The target was TusB, a sulfurtransferase complex subunit from Idiomarina.

Target sequence: MNTLHWVRDNSLSAWLEMHSHLLGQDDAFLVSEQALKTLPDSSPVAQTIYARKSDIESSKATEPSYLVVKSDAEWVELVLSFQQQMTW

Starting nanobody, numbered sequentially along the chain: ELQLVESGGGLVQAGGSLTVSCAASGFTVSTSNMGWSRQAPGKERELVAAINSSGIKFYADTVKGRFTISRDNAKNTLYLQMNSLKPEDTAMYYCAKVTRTSRDLRAYWGQGTQVTVSG

Predicted structure:
């Protein structure tokens, strides 16, 4: 049913172009590295886009208003709230 | 090598208490990101409680104040103490471990232990 998609090396726009057919309504994104650094000013999807606070700090990325930031304390809860996880 | 084995489930009267256990091997529970989820028949699995590697705890709103997650380093075991049980707490309870490497994000699940709460 719901999947947490961890997107790293490609921008979220590139991921959507290649894989949008795999995106379920109840899915969400966790973004790091290139995907985090290239987030657009407005959300490209209806699904929630998460980032881990430590990833934001290490990449020095800006935080668009739609980005939901999870601390290390909150991150385990986030991951376990999904039925499955996929790494891209 | 990584194993999670739940135990301690059973039949309990509404208002009663029960503790379920998750014995772990292949990793150290006291420094791991872990949690408990439950699945009732015909429903999706839902997160009940979690504990991160630093010991910070999370509880779902439906169990707050009634359930306590804890771990025992000497026994390498994760616990869920369940008090004031209700029939709606009836479910298969699963232990989980979360791992993030540079290449993968994964949750590992046990086989579950059944908790049945009768009114």
């Amino acid at each position: 049913m719901n999947t947490l998609h961890w997107v790293r090396d490609n921008s979220l726009s590139a991921w959507l172009e290649m894989h949008s057919h795999l995106l379920g309504q109840d899915d969400a994104f966790l973004v790091s590295e290139q995907a985090l650094k290239t987030l657009p000013d407005s959300s490209p999807v209806a699904q929630t886009i998460y980032a881990r606070k430590s990833d934001i700090e290490s990449s020095k990325a800006t935080e668009p208003s739609y980005l939901v930031v999870k601390s290390d304390a909150e991150w385990v809860e986030l991951v376990l709230s999904f039925q499955q996880q996929m790494t891209w | 090598e990584l194993q999670l084995v739940e135990s301690g489930g059973g039949l309990v009267q509404a208002g009663g208490s029960l503790t379920v256990s998750c014995a772990a091997s292949g990793f150290t529970v006291s420094t791991s990101n872990m949690g408990w989820s439950r699945q009732a028949p015909g429903k999706e699995r839902e997160l009940v409680a979690a504990i991160n590697s630093s010991g910070i705890k999370f509880y779902a709103d439906t169990v707050k104040g009634r359930f306590t997650i804890s771990r025992d380093n000497a026994k390498n075991t994760l616990y869920l103490q369940m008090n004031s049980l209700k029939p709606e707490d009836t479910a298969m309870y699963y232990c989980a471990k979360v791992t993030r490497t540079s290449r993968d994000l994964r949750a590992y699940w046990g086989q579950g232990t059944q908790v049945t709460v009768s009114g």

All structures and outcomes here were computed predictions, and no affinity was measured.

The first design made three changes in the binder's CDR2: N52F, I56L and F58D. N52 had only grazed target D72, A73 and V76, while I56 had rested on target A73 and F58 on target E77. Against the starting parent, predicted binding was weaker, and the changes were dropped. F52 lay against target A73, V76 and E77, but L56 made no lasting contact, and binder R45 and A96 lost theirs. D58 put a negative charge beside target E77, a plausible cost that could not be separated from the other changes.

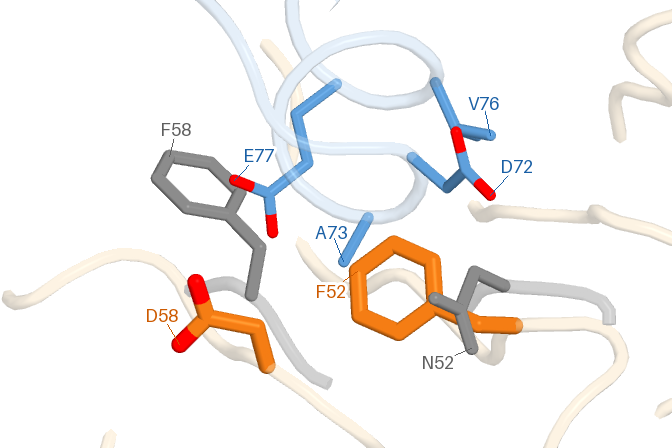
N52F and F58D beside target D72, A73, V76 and E77, with old side chains gray, new ones orange and target residues blue. In every panel, a dashed line is a polar contact in that particular model; the description keeps to bonds found in a majority of the models.

L105N changed a CDR3 leucine that had nestled against target W6, W75, V79 and Q85 and made a backbone hydrogen bond to target T87. With it in place, predicted binding fell, and the parent was kept. The variant could not be placed on the target with confidence. A polar amide was probably a poor substitute for leucine in such hydrophobic surroundings.

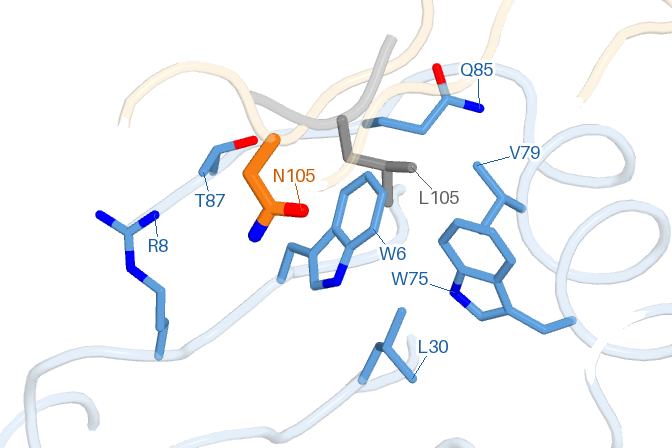
L105N among target W6, W75, V79, Q85 and T87.

A107V enlarged a CDR3 alanine that had scarcely reached target L80 and Q85. Its effect on binding was predicted to be strongly favorable, and this design became the parent. V107 packed against both residues, although binder A96 and W109 lost their packing with target L80. The two added methyl groups seemed to fill space that alanine had left empty.

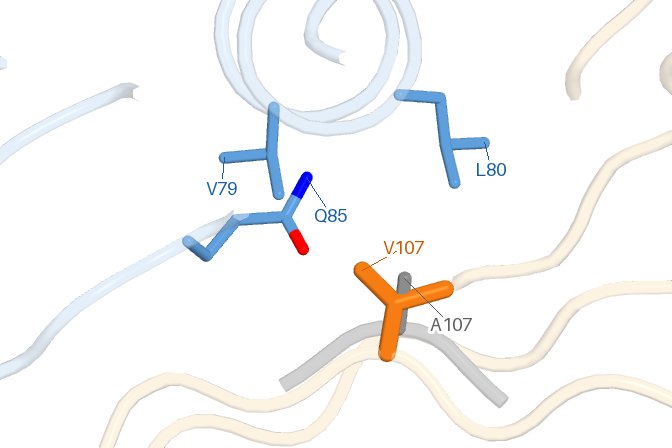
A107V beside target V79, L80 and Q85.

The next design combined I56Y, F58R and L105K. In the parent, I56 had touched target A73, F58 had touched target E77, and L105 had sat against target W6, W75 and V79 with its backbone bond to T87. Relative to the parent, modelled binding was far weaker, and the set was discarded. No reliable pose emerged. Burying a charged lysine among hydrophobic residues was a likely penalty, though none of the changes was isolated.

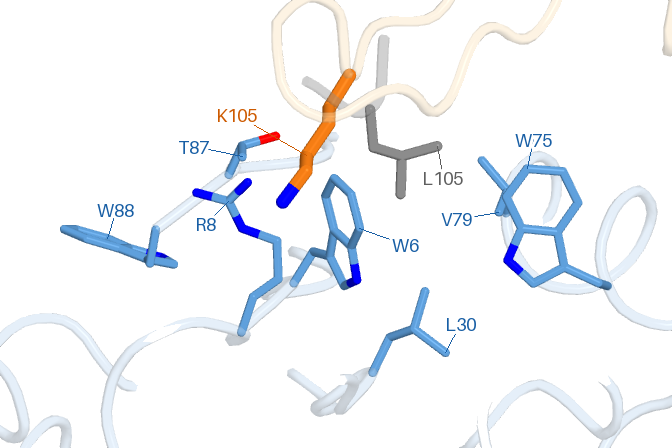
L105K laid onto the parent's pose, with target W6, L30, W75, V79 and T87.

R100Y replaced a CDR3 arginine that had leaned on target W6 and W75 and formed a salt bridge with target D55, while lying near the positive charge of target R52. With tyrosine in place, predicted binding stayed about level, so the parent stood. Y100 packed against target W6, R52 and W75 and hydrogen-bonded to D55. Relief from charge repulsion may have roughly paid for the lost salt bridge.

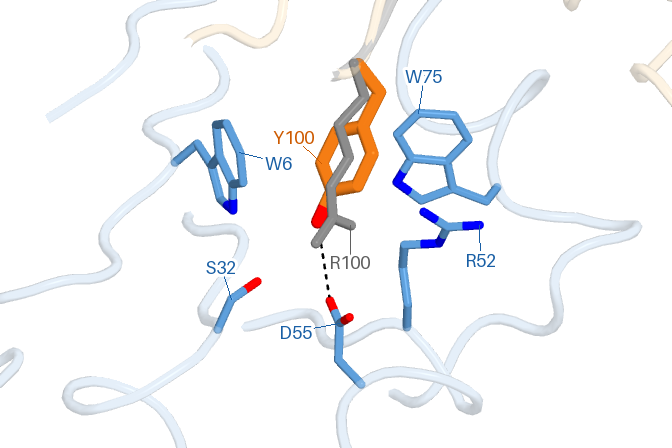
R100Y among target W6, S32, R52, D55 and W75.

L105F put an aromatic ring where leucine had met target W6, W75 and V79. The computed effect on binding was strongly unfavorable, and leucine stayed. F105 kept those contacts and the backbone bond to target T87, and added packing with target L30 and T87, but binder D104 lost its hydrogen bond to T87. The ring was perhaps too bulky to fit without disturbing the loop, even though it touched more of the target.

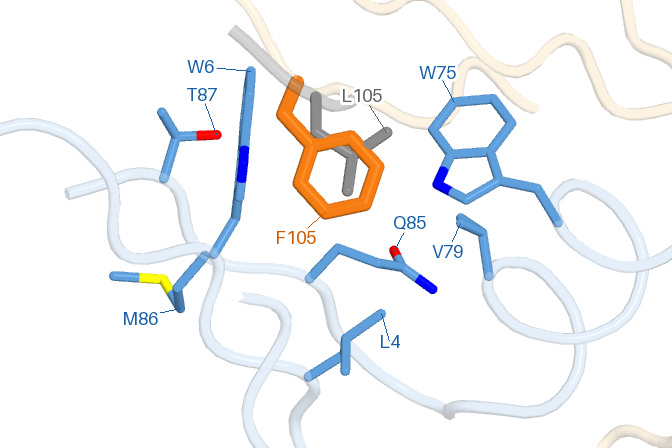
L105F among target L4, W6, W75, V79 and T87.

F58R, R100Y and R103D were made together. F58 had rested on target E77, R100 had contacted target W6, W75 and D55 close to R52, and R103 in CDR3 had only brushed target W6, R8 and T87. Compared with the parent, predicted binding was stronger, and all three changes were carried forward. R58 packed against target A73 and E77 and formed a salt bridge with E77, while binder A50 gained contact with target V76 and E77. Y100 repeated its earlier contacts, and D103 remained peripheral. Since R100Y alone had been neutral, the new salt bridge was an appealing explanation, but R103D could also have contributed.

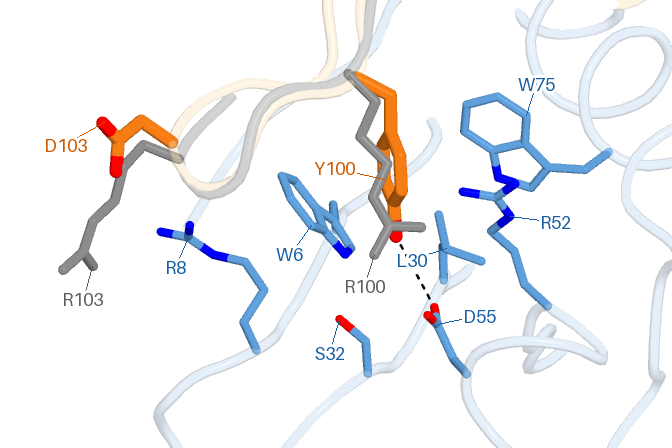
R100Y and R103D with target W6, R8, R52, D55 and W75.

V98M, Y100W and V107T altered three CDR3 contacts. V98 had touched target W75, V79 and L80; Y100 had met target W6, R52, W75 and D55; and V107 had covered target L80 and Q85. With these in place, expected binding fell, and none was kept. M98 shifted to target V76 and V79, W100 lacked the hydrogen bond to target D55, and binder R45 and N52 lost contacts. T107 gained hydrogen bonds to target Q85, which apparently did not offset the losses.

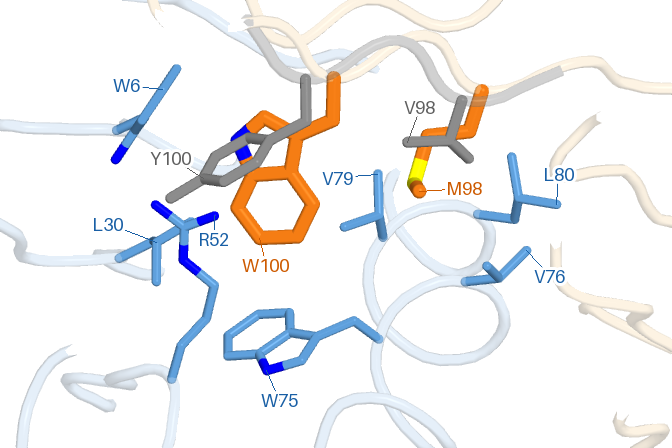
Y100W and V98M among target W6, R52, W75, V76, V79 and L80.

Another design joined M34F in CDR1 with A96I and V107Y in CDR3. M34 had lightly touched target V76 and L80, A96 had skimmed L80, and V107 had packed against target L80 and Q85. The prediction for binding was strongly unfavorable, leaving the parent unchanged. There was no trustworthy pose to inspect, but three bulkier side chains around target L80 may have overcrowded the interface.

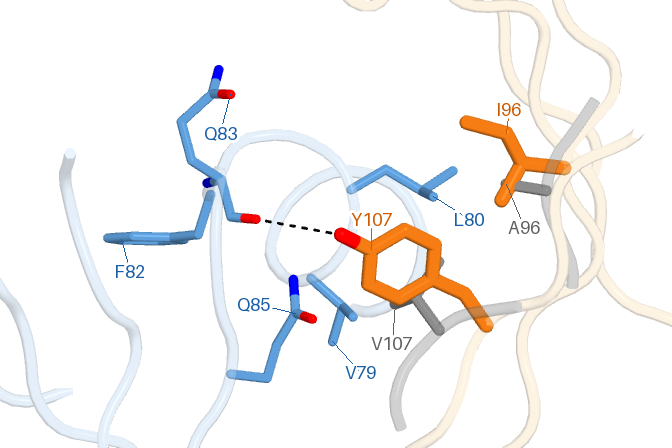
V107Y and A96I with target V79, L80, F82, Q83 and Q85.

V107I added one carbon to the valine lying on target L80 and Q85. Against the parent, modelled binding was weaker, so valine remained. I107 kept both contacts and also reached target V79, which did not explain the decline. With alanine and isoleucine both behind valine, the site appeared to have a narrow size preference.

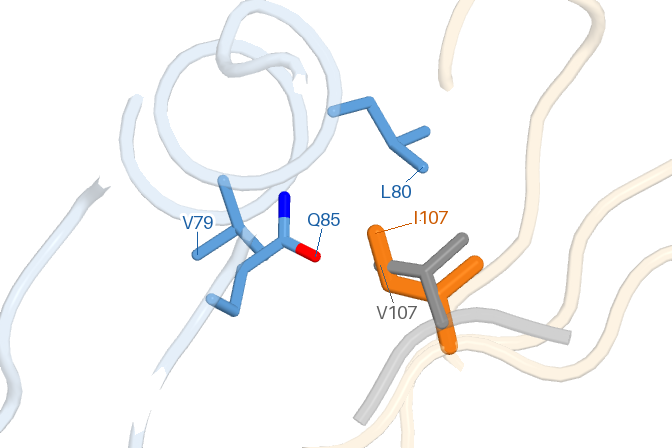
V107I beside target V79, L80 and Q85.

S102T changed a CDR3 serine that had made a backbone hydrogen bond to target R8. With threonine there, predicted binding held roughly steady, and the change was not adopted. The bond survived, though binder R45 lost a hydrogen bond to the backbone of target Q83. A contact made through the main chain probably depended little on the extra methyl group.

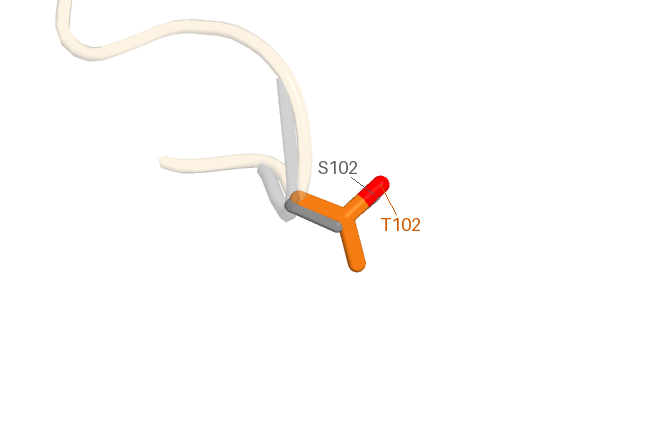
S102T, with no target residue near enough to be drawn.

A50Y, D103N and L105Q came next. A50 in CDR2 had sat against target V76 and E77, D103 had grazed target W6, R8 and T87, and L105 had occupied the patch formed by target W6, W75 and V79. Their computed effect on binding was strongly unfavorable, and the parent was retained. Y50 hydrogen-bonded to the backbone of target A73, but binder R58 lost its packing and salt bridge with target E77. N103 had no stable contact, and Q105 gave up target W75 and V79, touching W6 and R8. Disruption in either loop could have accounted for the result.

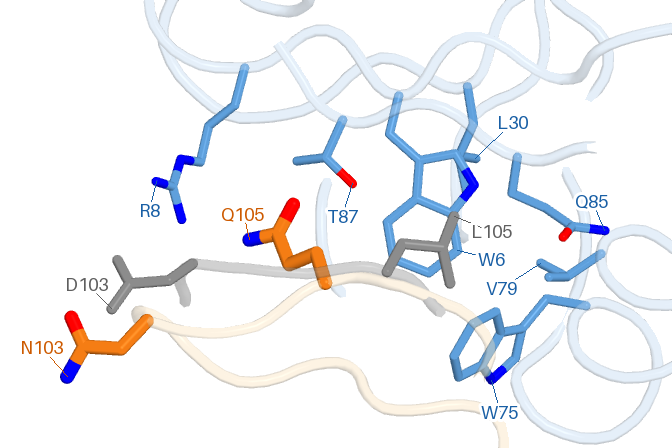
L105Q and D103N with target W6, R8, W75, V79 and T87.

D103G removed a side chain that had only skirted target W6, R8 and T87. Relative to the parent, predicted binding was weaker, and aspartate stayed. G103 remained marginal, while binder N52 and L105 each gained a contact, so the contacts offered no explanation. Glycine may have loosened CDR3, or removed a longer-range attraction to target R8.

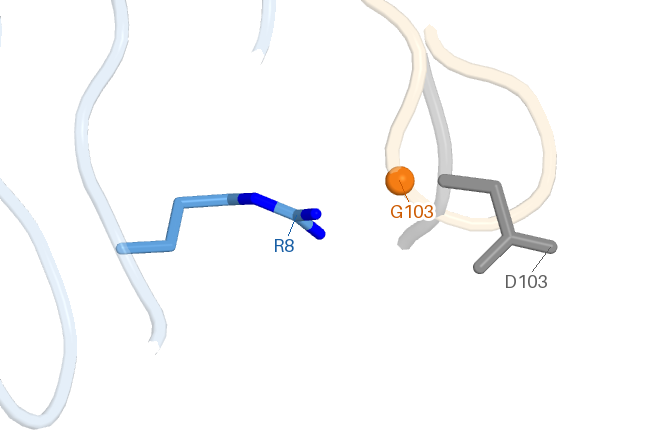
D103G near target R8.

M34W, A50G and R58K formed the following design. M34 had hardly reached target V76 and L80, A50 had rested on target V76 and E77, and R58 had touched target A73 and paired with E77. With the three in place, modelled binding fell sharply, and they were dropped. W34 stayed at the margin, G50 lost steady contact, and K58 only brushed target A73 and E77. A positive charge did not preserve the salt bridge in this combination, though each change's share of the loss was unknown.

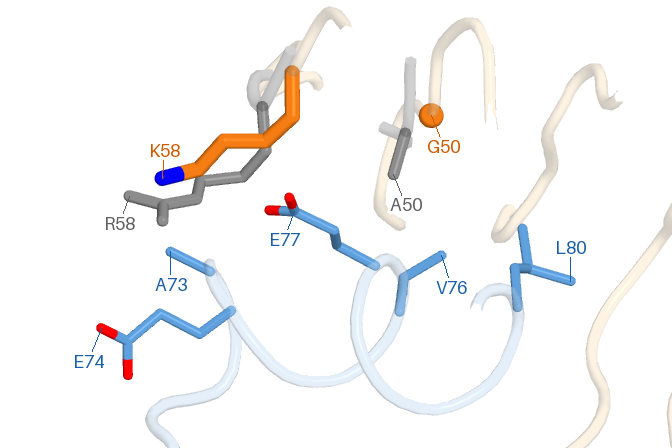
R58K and A50G with target A73, E74, V76, E77 and L80.

R58M replaced only the arginine that had lain along target A73 and E77 and bridged to the latter. The predicted effect on binding was unfavorable, so arginine was kept. M58 still packed against both residues but could form no salt bridge, and binder A50 lost its contacts with target V76 and E77. This suggested that the charge pair added something beyond packing.

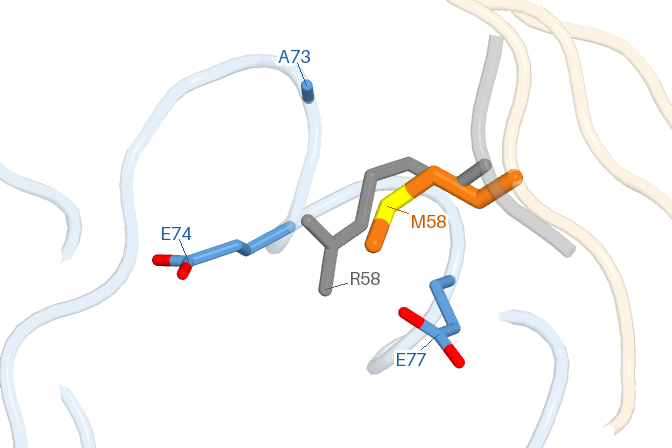
R58M beside target A73, E74 and E77.

Y59A trimmed a CDR2 tyrosine that had made only glancing contact with target E77. Compared with the parent, expected binding was about equivalent, and the parent stood. A59 was similarly peripheral, so the ring seemed to contribute little to the interface.

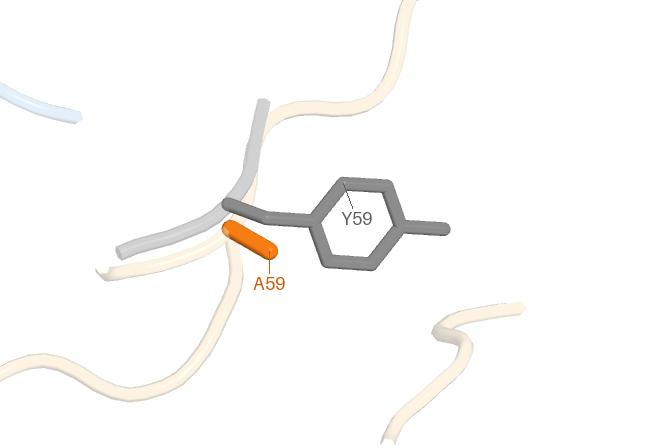
Y59A, with no target residue close enough to appear.

R58D reversed the charge of the binder's salt-bridge partner for target E77. With aspartate in place, predicted binding fell, and the change was discarded. D58 sat close to the like charge of E77, and binder N52 lost its packing with target A73. Trading attraction for repulsion was the likely cause, consistent with the first design, which had also carried D58.

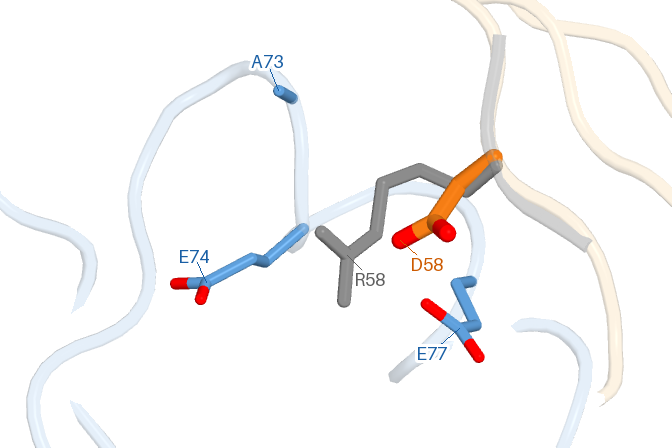
R58D beside target A73, E74 and E77.

K57P changed a CDR2 lysine that had made no persistent contact with the target. Its computed effect on binding was favorable, and the design became the parent. P57 made no steady contact either, so direct interactions did not explain the gain. Proline restricts the backbone and may have steadied the neighboring binder residues I56 and R58.

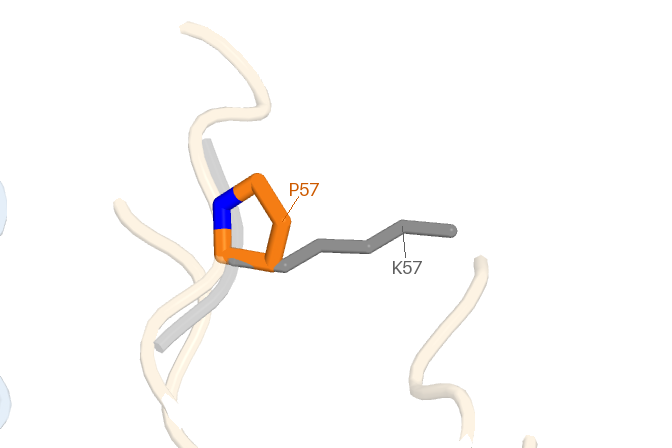
K57P, with no target residue within drawing range.

The best design overall carried K57P, F58R, R100Y, R103D and A107V. It was predicted to bind far better than the starting nanobody, and its interface was modelled with confidence.

Final sequence: ELQLVESGGGLVQAGGSLTVSCAASGFTVSTSNMGWSRQAPGKERELVAAINSSGIPRYADTVKGRFTISRDNAKNTLYLQMNSLKPEDTAMYYCAKVTYTSDDLRVYWGQGTQVTVSG

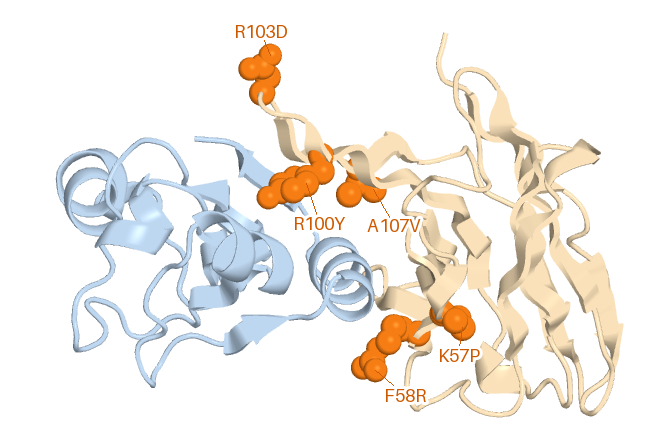
The whole final complex, with the target pale blue, the binder pale orange and side chains that differ from the start as orange spheres.

The predictions favored a binder whose CDR3 covered target W6, W75, V79 and L80 with closely fitting hydrophobic side chains. Leucine was preferred at binder position 105 and valine at 107, with V98 packing alongside. Position 100 accepted arginine or tyrosine, both of which lay against the target's tryptophans while offering a polar partner to target D55. Hydrogen bonds from binder S102 to target R8, and from binder D104 and L105 to target T87, bordered this core.

Along the target helix bearing A73, V76 and E77, the favored CDR2 had arginine at 58 to pair with E77, proline at 57, and the original alanine at 50. Binder framework residues R45, L47 and W109 extended the interface over target E77, L80 and Q83.

The predictions argued against polar, charged or aromatic replacements for binder L105, side chains smaller or larger than valine at 107, an acid at 58, and glycine at 103. Extra bulk sometimes added contacts while lowering predicted binding, so matching size and charge appeared to matter more than touching more of the target.